Nanobody mutations against a bacterial carboxypeptidase regulatory-like domain-containing protein

Target sequence: MRIFSLLVVLLLASFGCDSGPKLYDISGKVSFDGVPVAKGDITLRPEKTSTAPQGAMIKDGSFQMKANEGKYKVEIISTRLVPGKKGPMGEDAIEEFIPEKYNTKTTLSAEVKTTGKNELLFELTSKK

Starting nanobody: EVQLVESGGGLVQAGGSLRLSCVASGITSLSYLMAWYRQPPGNERDWVATITRRRTYYADSVKGRFTVSRDNAKNTLYLQMNSLEPEDTATYYCWDNYREIWGQGTLVTVSS

In silico complex, binder last:
């Protein structure tokens, strides 16, 4: 019989729980020049190149995601309408407005820890 | 009920190309972050590529040779693999980050 006892069932359950990647809950807030970022993207790029990036959408200045423990470079992007500019189909034009120092040339970092809460705060500014 | 099904694996000679697909079923949309991993024979599963809504990321070993993409209308994730090498031999897995689910895998064998 595949399952004989409670001990066998417990071992199978423990084995199943150990097979996946270990992810920790992360939450946080993002503002730009004091205004919550209404819609954007945050990515945690691991400093170890063998570990996958993690990421989430920013909504109303907040985000939630799951990530492995470790140290990350943080990339944040957001878009906005470009006043008075239209695309070739008459759609509103959009632009990325978060400075490169917060994404492609990021100076932001975070550490995801195995204990306590992983709560992050990013107060971004257009100032140089 | 939610399933990721990879396809497009097979045997290919070194220098060749393959395109992998991962079709998600039982959901209305792919998660914000989707990824490809691979497990070489007798080894642990390694990260290959990640795609978010706005960006793509690659492990150093595949950068410049592999391209991840997604078609959200078809709930499908892709991995274009070019300039394949024998070291790329592995079972390739699709990963849905938010749902924390793996696909079943598709085997890629690169012969020299």
């Amino acid at each position: 019989m595949r399952i004989f006892s409670l001990l066998v069932v417990l071992l199978l359950a423990s084995f199943g729980c150990d097979s996946g990647p270990k992810l920790y809950d992360i939450s946080g807030k993002v503002s730009f020049d004091g205004v919550p970022v209404a819609k954007g993207d945050i990515t945690l790029r691991p400093e170890k190149t063998s570990t996958a990036p993690q990421g989430a959408m920013i909504k109303d200045g907040s985000f939630q995601m799951k990530a492995n423990e470790g140290k990350y470079k943080v990339e944040i992007i957001s878009t906005r309408l470009v006043p008075g500019k239209k695309g070739p189909m008459g759609e509103d034009a959009i632009e990325e407005f978060i400075p490169e120092k917060y994404n492609t040339k990021t100076t932001l970092s975070a550490e995801v820890k195995t204990t306590g809460k992983n709560e992050l705060l990013f107060e971004l500014t257009s100032k140089k | 009920e939610v399933q990721l099904v990879e396809s497009g694996g097979g045997l290919v000679q070194a220098g060749g190309s393959l395109r992998l697909s991962c079709v998600a079923s039982g959901i209305t949309s792919l998660s914000y972050l989707m990824a490809w991993y691979r497990q070489p024979p007798g080894n642990e599963r390694d990260w290959v590529a990640t795609i978010t809504r706005r960006r793509t990321y690659y492990a150093d070993s595949v950068k410049g040779r592999f391209t991840v993409s997604r078609d959200n209308a078809k709930n499908t994730l892709y991995l274009q693999m070019n300039s394949l090498e024998p070291e790329d031999t592995a079972t390739y897995y699709c990963w849905d980050n938010y749902r924390e689910i793996w696909g079943q895998g598709t085997l890629v064998t690169v012969s020299s």

The starting design lies across the target's strands and the loop around its Pro53. In CDR1, Tyr32 hydrogen-bonds to target Asp41 and Leu33 rests on target Gln54. Framework Trp47 covers target Ser50 to Pro53. In CDR2, Thr50 touches target Pro53, Arg53 and Arg54 pair with target Asp41 and Glu96 respectively, and Tyr57 lies over target Thr43, Arg45 and Pro53. CDR3 reaches target Gln54 and Lys66.

Numbering is sequential along each chain, not by an antibody scheme. All structures and binding outcomes here are computed, not measured. Mutations are always in the binder, and each step is compared with the current lead, initially the starting design.

Step 1. According to the prediction, Thr50 to Arg makes the binder much worse at holding the target. Threonine sits against target Pro53, whereas the arginine variant finds no reliable placement. A long, charged side chain probably cannot fit beside this ring. The starting design stays.

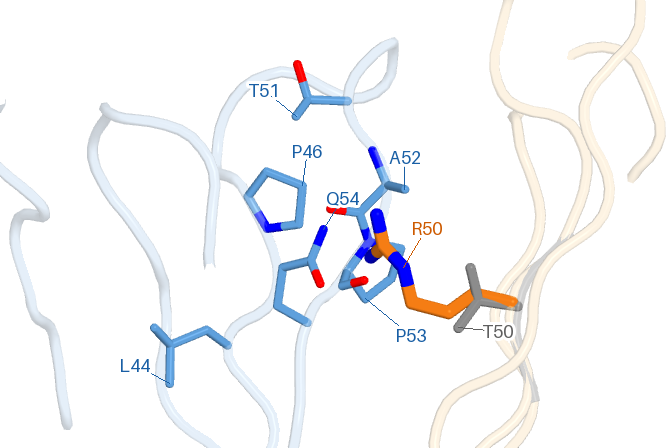
Thr50 to Arg, overlaid on the earlier pose near target Ala52, Pro53 and Gln54, with the old side chain gray, the new one orange and target residues blue. In every panel, a dashed line is a polar contact in that particular model; some don't hold up in repeat predictions, and the text doesn't count them.

Step 2. Thr28 to Asp, Asn97 to Val and Glu100 to Gln together appear to boost predicted binding. Position 28 has no lasting contact either way. Val97 trades a hydrogen bond to target Gln54 for a light touch on Gln54 and Gly55, and Gln100 gives up the salt bridge to target Lys66. Elsewhere, Arg53 gains target Ile77 and Arg54 bonds to target Asn103. This step cannot divide the credit, and all three mutations enter the current lead.

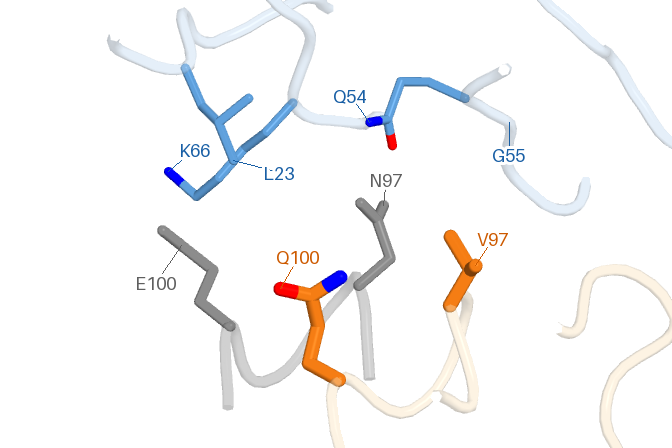
Asn97 to Val and Glu100 to Gln, with target Gln54, Gly55 and Lys66.

Step 3. The Thr52 to His variant is expected to bind far less avidly than the current lead. Threonine only grazes target Thr43, while histidine hydrogen-bonds to both Asp41 and Thr43. However, Trp47 loses target Ser50, and Arg54 loses target Ile77 and Asn103. The new bonds may come at the expense of the surrounding fit. Thr52 stays.

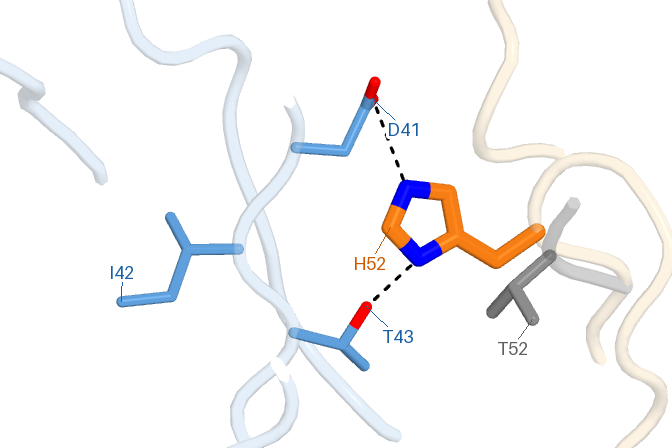
Thr52 to His, with target Asp41, Ile42 and Thr43.

Step 4. Were the binder to take on Thr50 to Leu, Arg53 to Lys and Ala59 to Gln, the predicted result would be little change in binding. Leu50 still meets target Pro53, and position 59 still brushes target Thr49. Lys53 drops arginine's contacts with target Asp41 and Ile77, while Tyr32 picks up Ile77 and Tyr98 bonds to the backbone of target Ala56. Gains and losses may cancel. None of the three is kept.

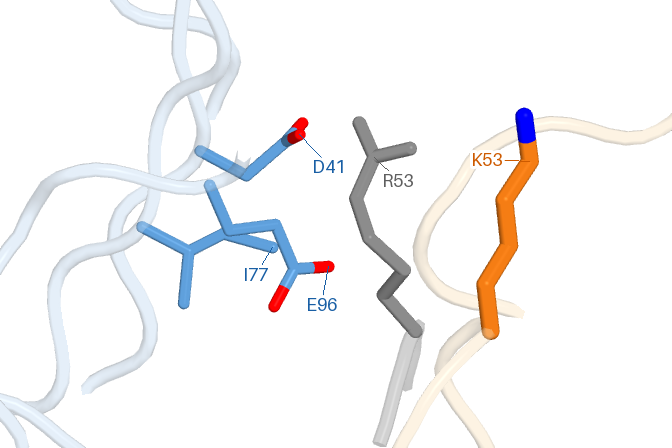
Arg53 to Lys, with target Asp41, Ile77 and Glu96.

Step 5. In the model, Leu33 to Lys makes the binder much worse at holding the target. Leucine lies against target Gln54 and Gly55, and with lysine no dependable complex emerges. Burying a charge against this uncharged stretch is a plausible cause. Leu33 stays.

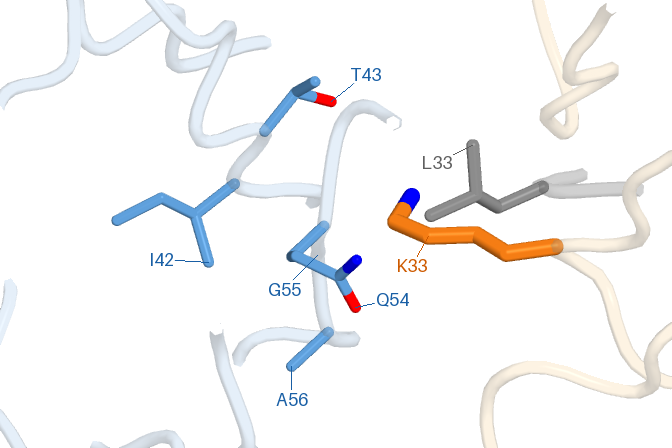
Leu33 to Lys, with target Thr43, Gln54, Gly55 and Ala56.

Step 6. Thr50 to Gly appears to boost computed binding. Position 50 no longer touches target Pro53, but Leu33 moves onto that proline from target Gly55. Tyr32 gains target Ile77 and Glu44 gains target Ser19, although Arg53 loses its salt bridge to target Asp41. Removing the side chain may let neighboring residues settle more closely. Gly50 joins the current lead.

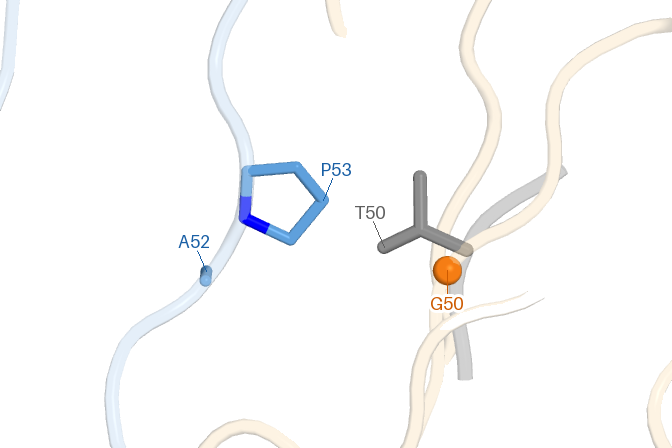
Thr50 to Gly, with target Ala52 and Pro53.

Step 7. The variant with Gly50 to Thr, Arg55 to Ser and Val97 to Leu is predicted to bind less avidly than the current lead. Thr50 takes target Pro53 back from Leu33, and Leu97 presses on target Gln54. Arg55 had reached target Arg45, Glu75 and the Thr104 backbone, and serine holds none of them. Undoing step 6 probably contributes, though the effects are not separated. All three are dropped.

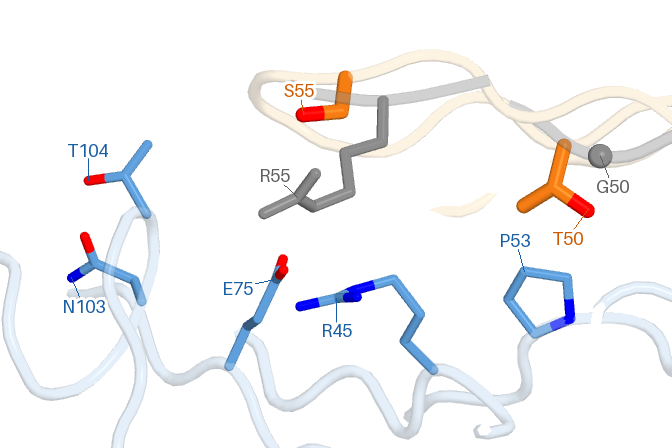
Arg55 to Ser and Gly50 to Thr, with target Arg45, Pro53, Glu75 and Thr104.

Step 8. Were the binder to take on Leu33 to Ile, Thr52 to Glu and Arg55 to Leu, the modelled result would be a large loss of binding. Ile33 keeps target Pro53 but loses Gln54. Glu52 forms a salt bridge with target Arg45, while Leu55 abandons arginine's contacts, including the pairing with target Glu75. The pose shifts, and Tyr32 leaves target Asp41 and Ile77. No single mutation can be blamed, and none is kept.

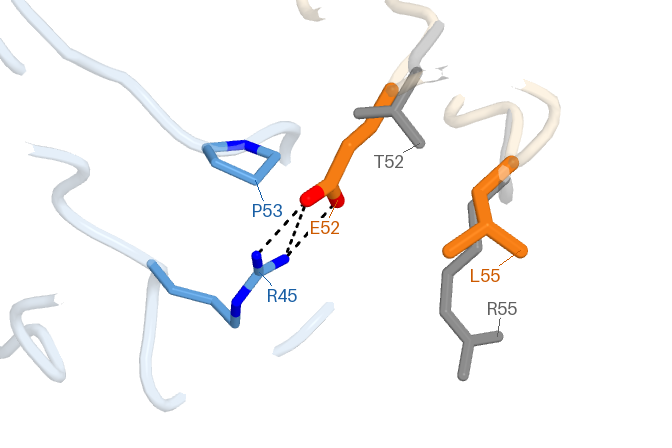
Arg55 to Leu and Thr52 to Glu near target Arg45 and Pro53, with the old binder overlaid on the new pose.

Step 9. According to the prediction, Tyr57 to Glu leaves the binder far worse at holding the target. Glutamate still touches target Arg45 and Pro53 but forms no salt bridge, and Trp47 loses target Ser50. A flat aromatic ring probably covers an arginine and a proline better than a flexible acid does. Tyr57 stays.

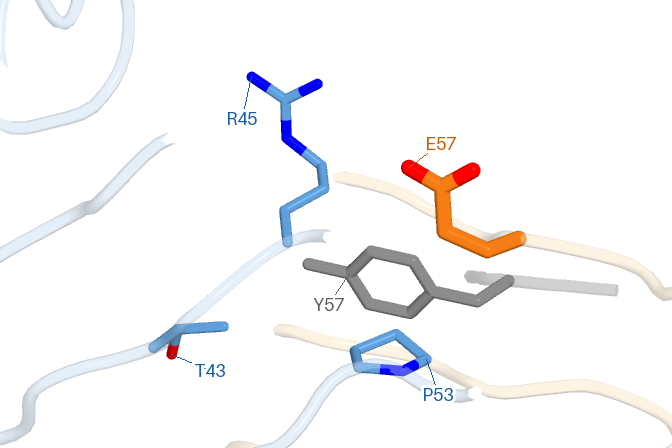
Tyr57 to Glu, with target Thr43, Arg45 and Pro53.

Step 10. Val97 to Asn appears to compromise predicted binding. Asparagine replaces valine's light contact with hydrogen bonds to target Gln54 and the Gly55 backbone, and Arg53 regains target Asp41. The contacts do not explain the decline, though the bonds may fail to repay the cost of taking an amide out of water. This reversal suggests that valine helped in step 2, and Val97 stays.

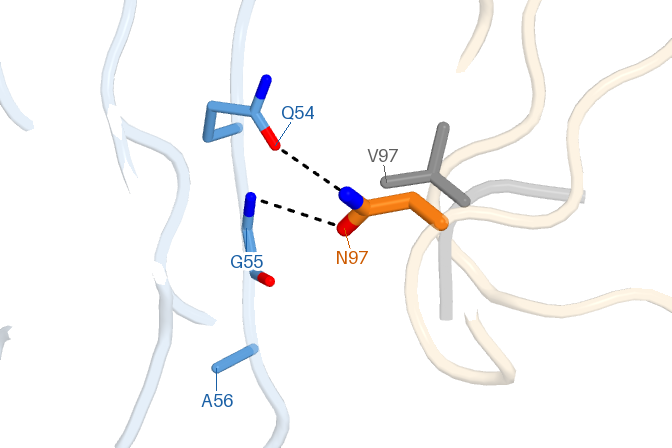
Val97 to Asn, with target Gln54, Gly55 and Ala56.

Step 11. The Tyr57 to Asp variant is expected to bind far less avidly than the current lead. The short acid loses target Pro53 and scarcely reaches target Arg45. As with glutamate, opposite charge seems a poor substitute for the ring's broad surface. Tyr57 is retained.

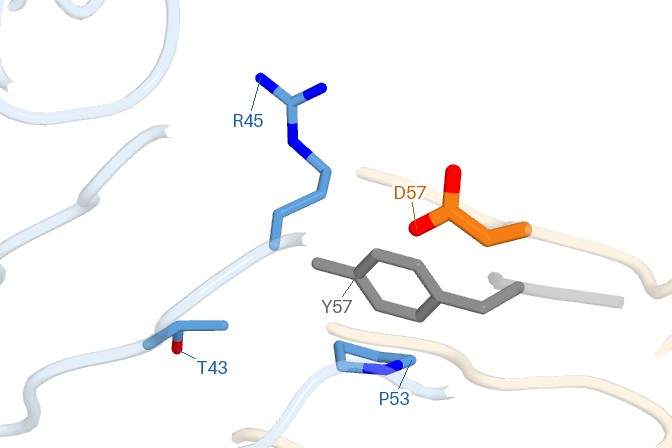
Tyr57 to Asp, with target Thr43, Arg45 and Pro53.

Step 12. Were the binder to take on Arg55 to Gln, the computed result would be essentially no change in binding. A hydrogen bond replaces the salt bridge to target Glu75, and the contacts with target Arg45 and Thr104 disappear. Glutamine also removes a positive charge from beside target Arg45, which may offset those losses. With no gain, Arg55 stays.

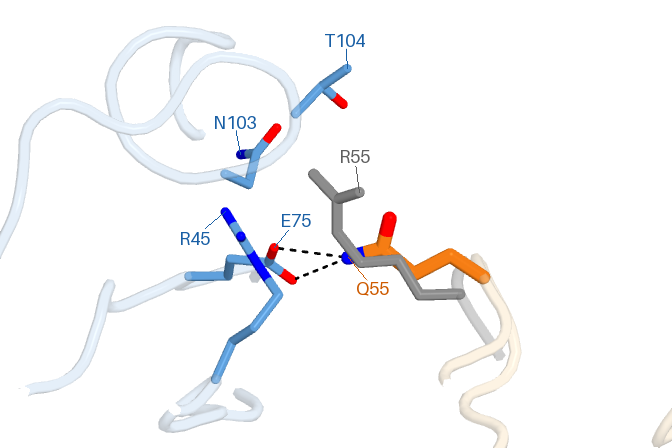
Arg55 to Gln, with target Arg45, Glu75, Asn103 and Thr104.

Step 13. In the model, Arg55 to Tyr makes the binder much worse at holding the target. Tyrosine leans on target Arg45 but makes no bond to target Glu75. The pose shifts, and Arg54 loses target Ile77. Taken with step 12, this suggests that a flexible hydrogen-bond donor suits the site better than a rigid ring. The mutation is dropped.

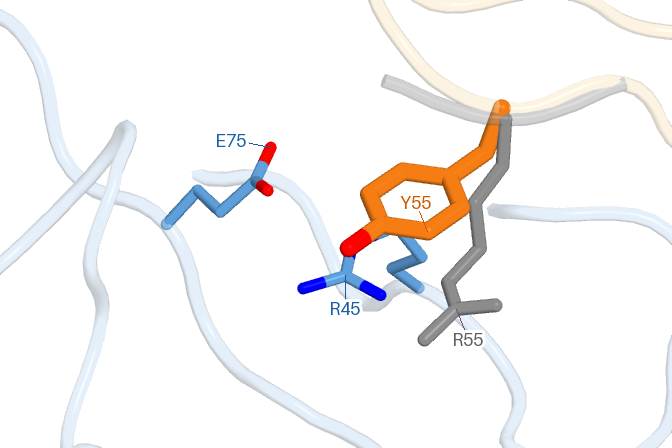
Arg55 to Tyr near target Arg45 and Glu75, with the old binder overlaid on the new pose.

Step 14. Tyr32 to Val appears to compromise computed binding. Tyrosine spans target Asp41 and Ile77, while valine, probably too short, holds neither. Arg54 also loses target Ile77, and closer contact by Val97 and Tyr98 does not seem to compensate. Tyr32 stays.

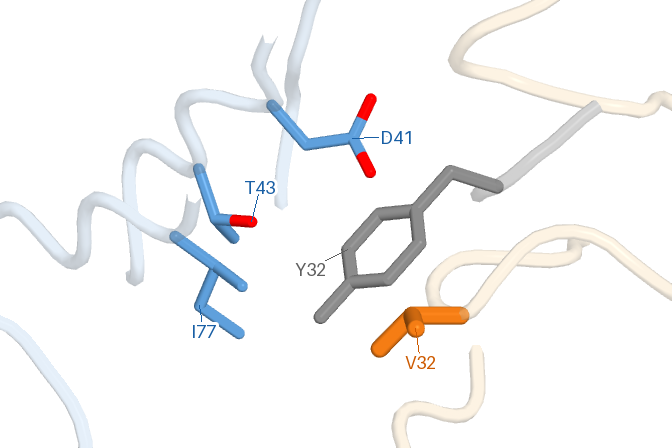
Tyr32 to Val, with target Asp41, Thr43 and Ile77.

Step 15. The Arg53 to Thr variant is predicted to bind far less avidly than the current lead. Arginine only skims target Ile77 and Glu96, so its direct contacts hardly explain such a drop. Tyr98 does lose its hydrogen bonds to target Asp41 and the Ala56 backbone, suggesting an indirect effect. Since lysine was tolerated alongside other mutations in step 4, length or positive charge may matter. Arg53 stays.

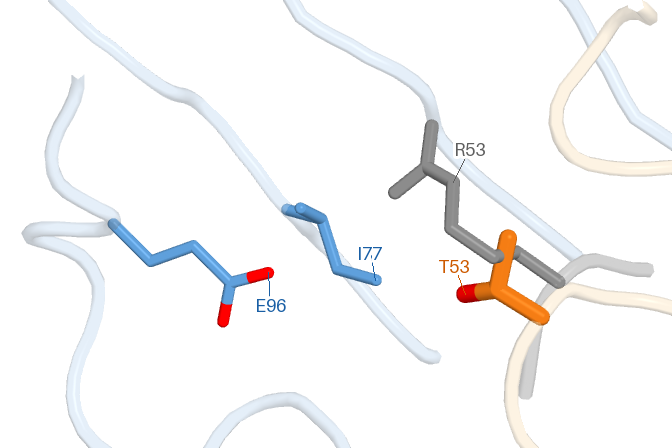
Arg53 to Thr, with target Ile77 and Glu96.

Step 16. Were the binder to take on Tyr32 to His, Ala59 to Leu and Tyr98 to Leu, the expected result would be a loss of binding. His32 leaves target Asp41 and Ile77 and just brushes Thr43, and Leu59 has no stable partner. Leu98 still lies on target Gly55 and Ala56 but loses Met57 and both of tyrosine's hydrogen bonds. The pose shifts, breaking the salt bridge from Arg54 to target Glu96. The causes cannot be separated, and all three are dropped.

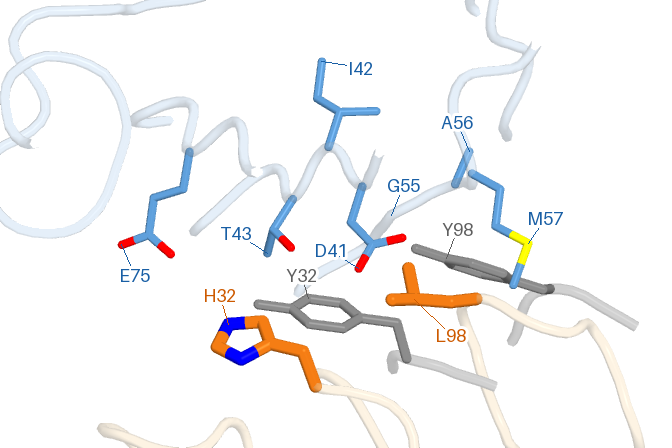
Tyr98 to Leu and Tyr32 to His, with target Asp41, Thr43, Gly55, Ala56 and Met57.

Step 17. According to the prediction, Thr52 to Tyr makes the binder better at holding the target. Where threonine only grazed target Thr43, tyrosine covers Thr43, Arg45 and Glu75 and hydrogen-bonds to Glu75. The pose shifts: Arg53 pairs with target Glu75 and Tyr57 spreads onto target Pro46 and Thr49, while Tyr32 loses target Asp41 and Trp47 loses target Pro53. Tyrosine seems to span a patch that neither histidine nor glutamate covered. Tyr52 joins the current lead.

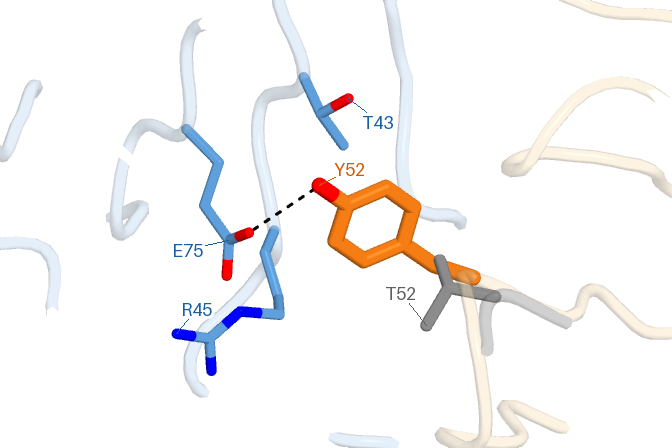
Thr52 to Tyr near target Thr43, Arg45 and Glu75, with the old binder overlaid on the new pose.

The best design overall carries Thr28 to Asp, Thr50 to Gly, Thr52 to Tyr, Asn97 to Val and Glu100 to Gln. It is predicted to bind far better than the start, with a confidently modelled interface.

Final nanobody: EVQLVESGGGLVQAGGSLRLSCVASGIDSLSYLMAWYRQPPGNERDWVAGIYRRRTYYADSVKGRFTVSRDNAKNTLYLQMNSLEPEDTATYYCWDVYRQIWGQGTLVTVSS

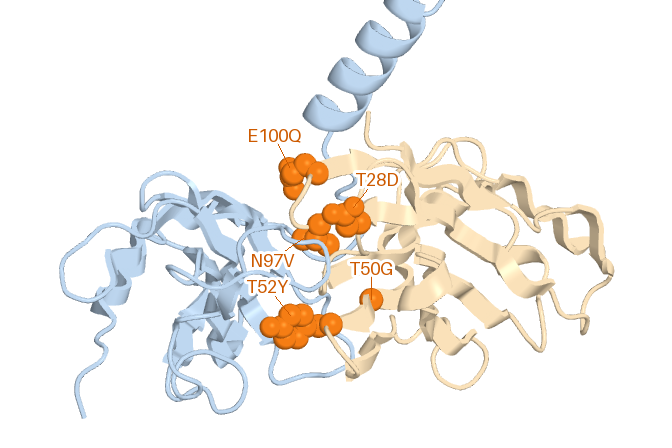
The whole final complex, with the target pale blue, the binder pale orange and the side chains that differ from the start as orange spheres.

For this target, the predictions favor broad aromatic coverage. Binder Tyr52 lies over target Thr43, Arg45 and Glu75, Tyr57 over target Arg45, Pro46, Thr49 and Pro53, and Tyr32 against target Ile77. Trp47 covers target Ser50 to Ala52 and Tyr98 covers target Asp41, Gly55 and Ala56, though neither is tested alone. Along target Pro53 to Gly55, the predictions favor nonpolar Leu33 and Val97, with glycine leaving room at binder position 50. Near target Glu75, they favor arginine at binder position 53 and a flexible donor, arginine or glutamine, at 55.

They disfavor long, positively charged side chains at binder positions 33 and 50, acids at 57, histidine at 52, tyrosine at 55, and the short valine at 32 or threonine at 53. Extra hydrogen bonds do not by themselves improve predicted binding, so each is best judged by what happens to the fit around it.